Student: Which surface does this 88-residue minibinder cover? Its target is an MPN domain-containing protein from Gammaproteobacteria.

Target: MQHALANRQHETFAVLYLNNQHAILDMEELFQGTIDAASVYPREVVRHVLNKGAAAVILCHNHPSGSTQASQADIQITRRLQSALELIDVRVLDHLIVAGSHVVSFTEQGLM

Starting binder: SESSELLKEFLRIMVKILRKNSGKEAFKEIKEEIEKLVKKVKNKKERIRVLITNFAYFFFAFKAYNDDEEELEEIVKNFIEYVNKLIQ

Modelled complex:
């Protein structure tokens, strides 16, 4: 039972909400499934950001496979979200991929 | 970078803790390791980055080892409060 439940882990897109002092306000899972333009909706991210009163966010998603490689889709959705949130004065500070015992940072990789 | 290597060490320790313990017991051990990590990172900006990265990792890792959503929400809330104290 426990092993079977662990195998149901899905790609999940989450947002970490921060105030101006970089204190954490909350973190929420917003979307499940393969992360791309068809599964991540900027208007929903904007809505949640405004509801939380965030001044900045960090985008996060996991790779249950353990892959540490950012896809082109990951990069494109990050740029779209940056553009959308910039219009409402909310900064995207980073995008983190969680894979096994690793975390990949877009800013450290030069991807944003 | 120096903080990237410290983060890798911490994430391996977190996985080890989560394999052995669950719930509040695991969270208590993870907090102790975070305190050790924070002492090793002297630059405030890097310390905040490391803490936020650890929190994000914890969010996904704890869910992978636990399927009790109510316990997850409680522990995540407590972890947010804990990390915010360390960021200050």

Tutor: Mostly strands and adjoining loops, including the target's L16, I24, M27, V98 and V103, with acidic E29 and E108 alongside. The binder's third helix makes most of the contacts. All structures and binding effects here are computed, not measured.

Student: Each mutant is compared with the working design, the best so far. Do F55W and A64E lose or gain affinity? Binder F55 rests on target L16, I24 and M27, while A64 grazes target Q9.

Tutor: They lose a great deal of predicted affinity. W55 keeps only M27, and E64 still grazes Q9. Tryptophan may fit this hydrophobic patch poorly, though either edit could be responsible.

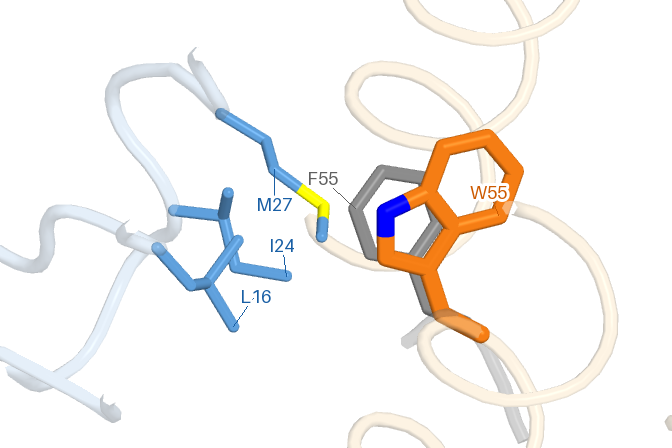
F55W beside target L16, I24 and M27, with the old side chain gray, the new orange and target residues blue. Each close-up shows one of several predicted models, with close polar atoms joined by dashes; a bond that most other predictions lack is treated as absent in the text.

Student: Binder F60 lies against target T12, C60, H61, N62 and V98. Does F60Q hurt binding?

Tutor: Yes, predicted binding falls sharply. Glutamine retains only C60 and V98, and binder Y57 and F59 lose contacts too. A flexible polar chain probably cannot replace the broad ring.

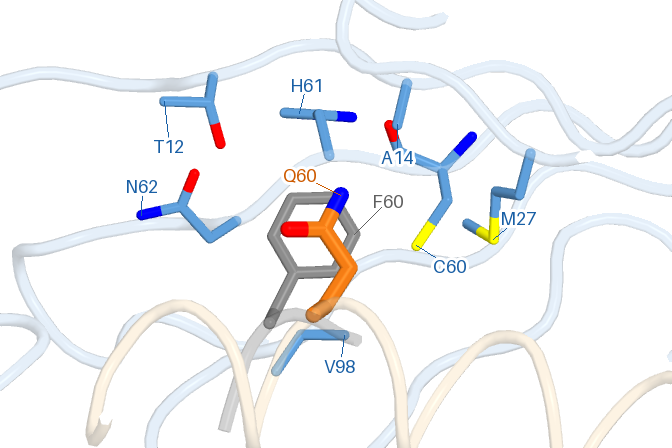
F60Q among target T12, C60, H61, N62 and V98.

Student: Briefly, how do A64L and I80V change binding? A64 skims target Q9, and I80, in the fourth helix, meets target I24 and D26.

Tutor: They erode it badly in the prediction. No reliable bound arrangement emerges, so contacts cannot tell us why.

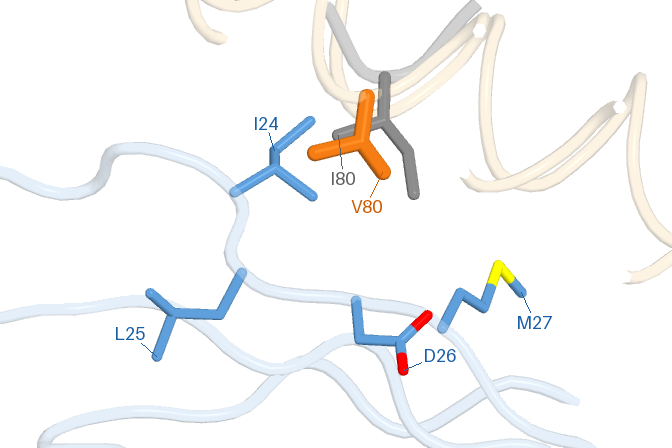
I80V near target I24 and D26.

Student: First-helix V15 touches target S101. Third-helix R49 hydrogen-bonds to target S105 and T107 and forms a salt bridge with E108. Do V15E and R49I leave affinity intact?

Tutor: Yes, predicted affinity is about the same. E15 brushes target Q2 and S101, I49 has no lasting partner, and binder Y57 loses target G100. Those polar links seem dispensable, perhaps because water competes for them. The working design stays unchanged.

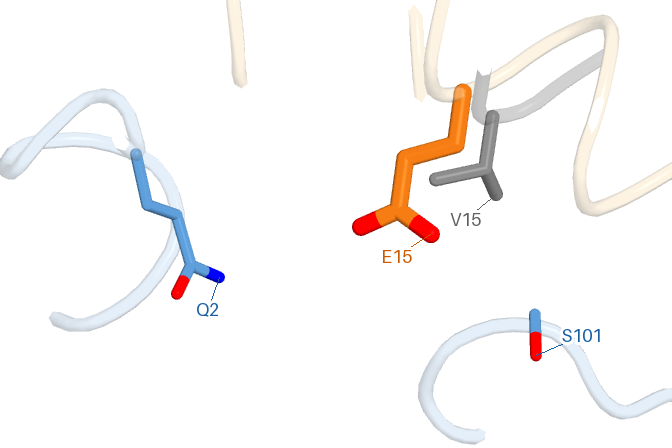
V15E with target Q2 and S101.

Student: Do L11N and N84Q lose or gain affinity? Binder L11 covers target S101, H102 and V103; N84 touches target A23 and I24, hydrogen-bonding to the latter's backbone.

Tutor: The predicted loss is large. N11 touches only S101, bonding to its backbone, while Q84 keeps the hydrogen bond but loses the packing. Hydrogen bonds apparently fail to make up for the lost surface.

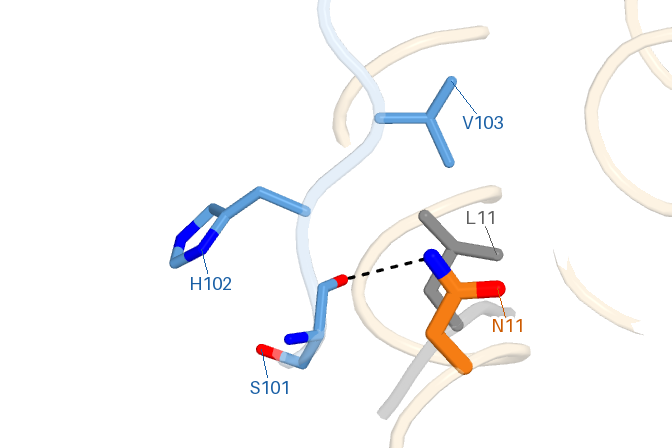
L11N beside target S101, H102 and V103.

Student: Binder T53 touches target V103, and F59 lies on target M27 and E29. Do T53I and F59Y hurt binding?

Tutor: No, modelled binding is essentially unchanged. I53 adds target L96, and Y59 adds a hydrogen bond to E29. The extra contacts bring no clear benefit, and neither edit is kept.

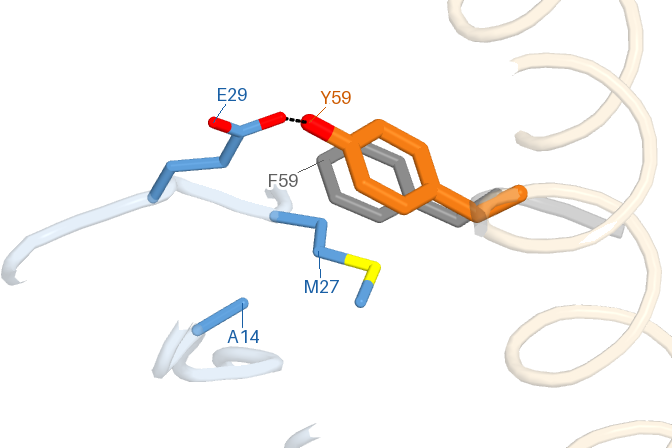
F59Y with target A14, M27 and E29.

Student: Binder A56 sits just within reach of target M27, C60 and L96. What does A56D do to binding?

Tutor: It severely erodes predicted binding, leaving no dependable placement. Aspartate probably forces a charge into a tight, nonpolar space, where shedding its water is costly.

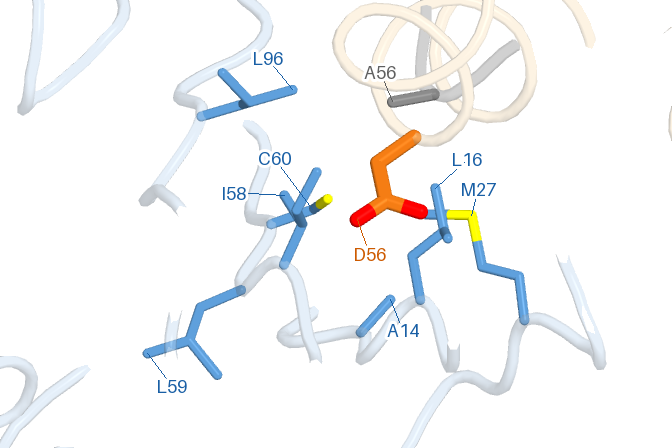
A56D, laid onto the earlier design's pose, among target M27, C60 and L96.

Student: Is affinity intact after I52F and F59K? Binder I52 nestles against target L18 and I58, and F59 against M27 and E29.

Tutor: No, predicted affinity drops steeply, and the complex is too uncertain to read. Phenylalanine might crowd its site, or lysine might cover M27 poorly despite the nearby acid.

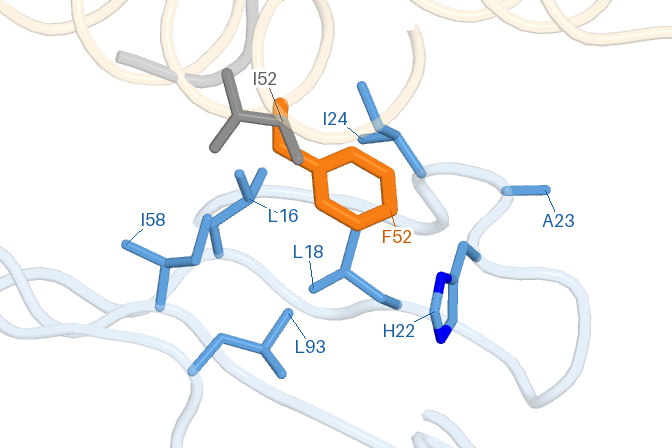
I52F near target L16, L18, I24 and I58.

Student: Does F59W alone, replacing that same ring on target M27 and E29, lose or gain affinity?

Tutor: It gains predicted affinity. Tryptophan keeps both partners and adds target A14 and E28, so its larger face probably covers these strands better. This mutant becomes the working design.

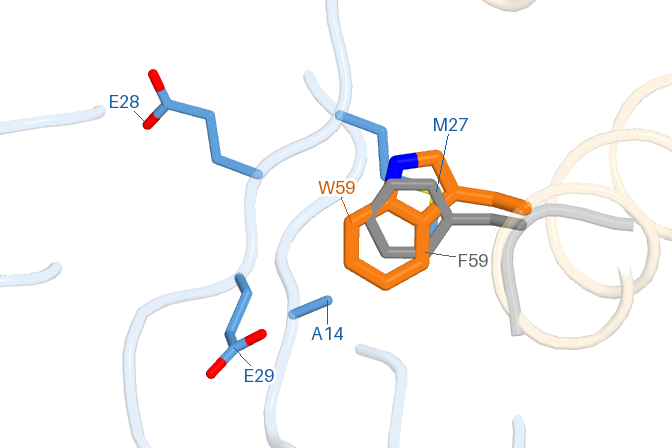
F59W with target A14, M27, E28 and E29.

Student: Do L18I and I80V hurt binding? Binder L18, in the first helix, has no regular target contact; I80 now touches just target I24.

Tutor: Yes, heavily, by prediction. Contacts don't explain it, since V80 still meets I24 and I18 stays off the target. Both mutants containing I80V fare badly, but neither isolates it.

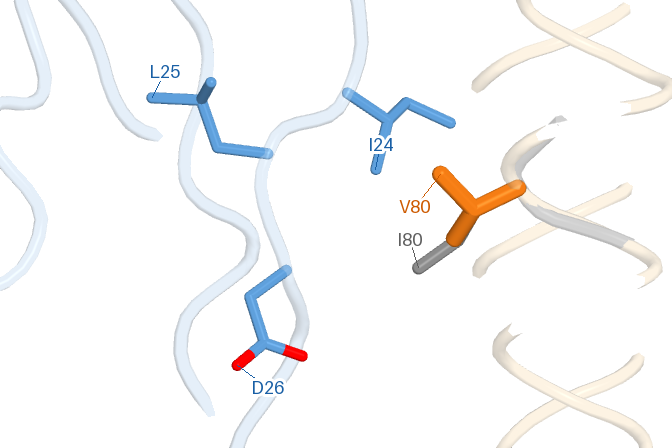
I80V beside target I24, L25 and D26.

Student: How do S22Y and N84E change binding? Binder S22 is in a loop without a target partner, and N84 holds target A23 and I24.

Tutor: They greatly weaken modelled binding, and no trustworthy pose remains. Glutamate cannot donate a side-chain hydrogen bond as asparagine can, which may matter, but the tyrosine could also contribute.

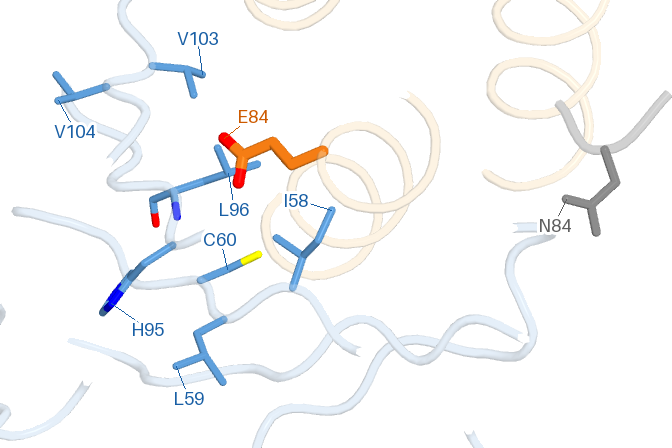
N84E, laid onto the earlier design's pose, with target I58, C60, L96 and V103.

Student: Do V41I and T53I leave affinity intact? Binder V41 is a loop residue off the interface, while T53 touches target V103.

Tutor: Predicted affinity actually increases. I41 remains off the target, and I53 reaches both L96 and V103, plausibly suiting them better than polar threonine. But T53I brought no gain alongside F59Y, so the credit is uncertain. Both edits join the working design.

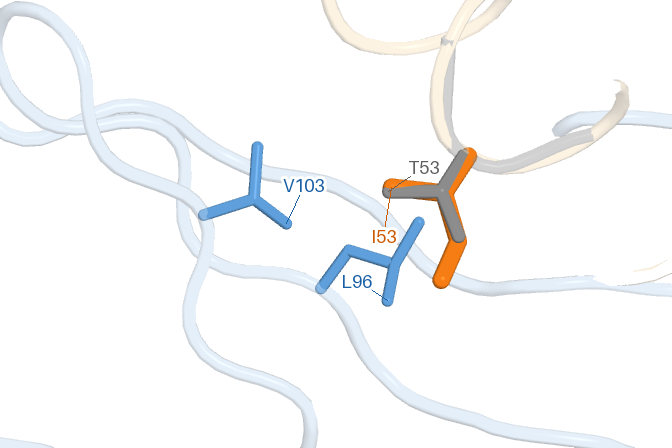
T53I with target L96 and V103.

Student: Do F27L and I52L lose or gain affinity? Binder F27, in the second helix, has no stable target contact, and I52 now only grazes target L16, H22 and I58.

Tutor: The prediction shows a gain. L52 settles against target L16, L18, I24 and I58, although binder L11 and F60 shed some contacts. Leucine's branching may fit this hollow better, but L27 could help from within the binder. Both are carried forward.

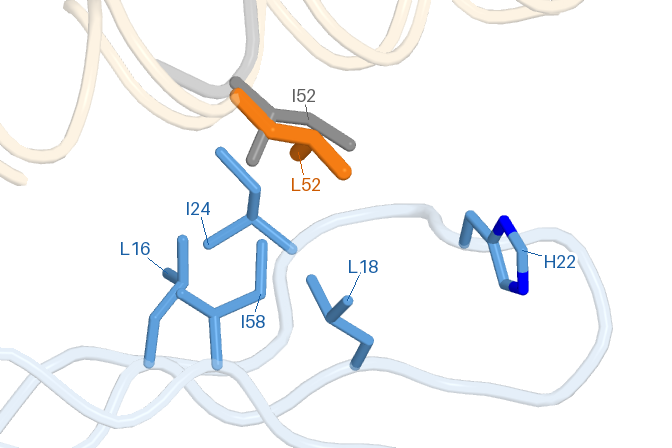
I52L among target L16, L18, I24 and I58.

Student: Binder S4 hydrogen-bonds to target E108, and F60 now spans target M27, C60, H61, N62 and V98. Do S4N and F60S hurt binding?

Tutor: Yes, predicted binding is weaker. N4 keeps the bond, but S60 makes only glancing contacts, and binder K63 loses its salt bridge to target E29. As with F60Q, removing the ring is the likely cost.

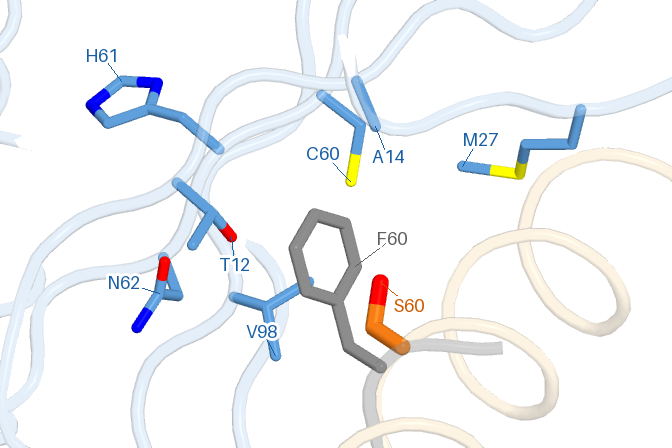
F60S among target M27, C60, H61, N62 and V98.

Student: What does E71L do? Binder E71, in the fourth helix, has no consistent target partner.

Tutor: It leaves predicted binding about as is. Leucine doesn't engage the target either, which likely explains the indifference. It isn't kept.

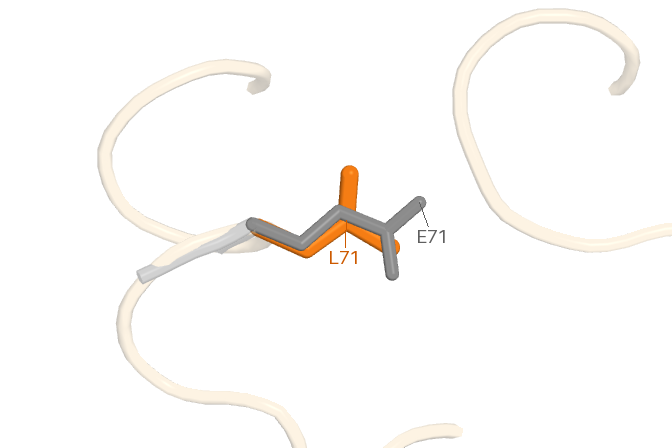
E71L, with no target residue close enough to draw.

Student: Is affinity intact with F55R and F60Y? Binder F55 covers target L16, I24 and M27, and F60 the patch around target C60.

Tutor: No, computed affinity plunges, with no convincing docked arrangement. Arginine puts a charge on hydrophobic surface, and tyrosine's hydroxyl may lack room; either could be the cause.

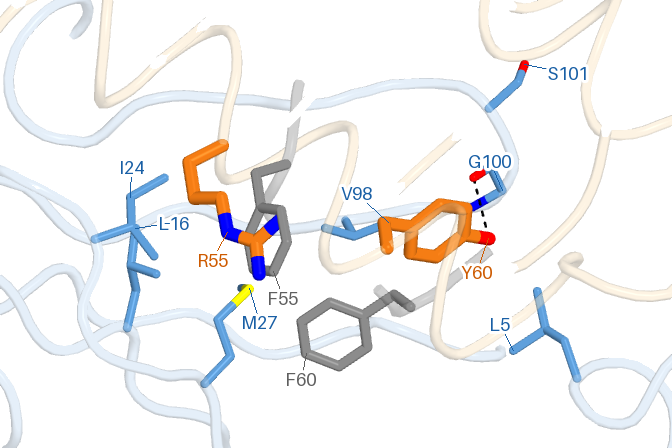
F60Y and F55R with target L16, I24, M27 and V98.

Student: Which design is best overall?

Tutor: The one carrying F27L, V41I, I52L, T53I and F59W. It is predicted to bind far better than the start, with a confidently modelled interface.

Final binder: SESSELLKEFLRIMVKILRKNSGKEALKEIKEEIEKLVKKIKNKKERIRVLLINFAYFWFAFKAYNDDEEELEEIVKNFIEYVNKLIQ

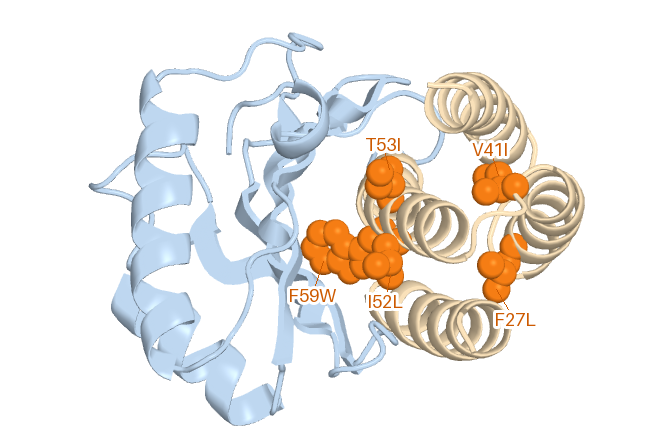
The final complex, with the target pale blue, the binder pale orange and side chains differing from the start as orange spheres.

Student: So what does this target want from a binder?

Tutor: The predictions favor a largely hydrophobic third helix across its strands. That means leucine at binder position 52, isoleucine at 53, phenylalanine at 55 and 60, small alanine at 56 and tryptophan at 59. Binder Y57 lies on target V98 and V103 and bonds to G100's backbone, though no mutant tests it. Around these, the predictions favor keeping binder L11 against target V103, and I80 and N84 against target I24.

They argue against charge at binder 55 or 56, smaller polar residues at 60, and giving up packing for hydrogen bonds. Extra bulk helps at 59 but accompanies losses at 52, 55 and 64. Many of these preferences come from paired edits and remain tentative; the clearest concern positions 56, 59 and 60.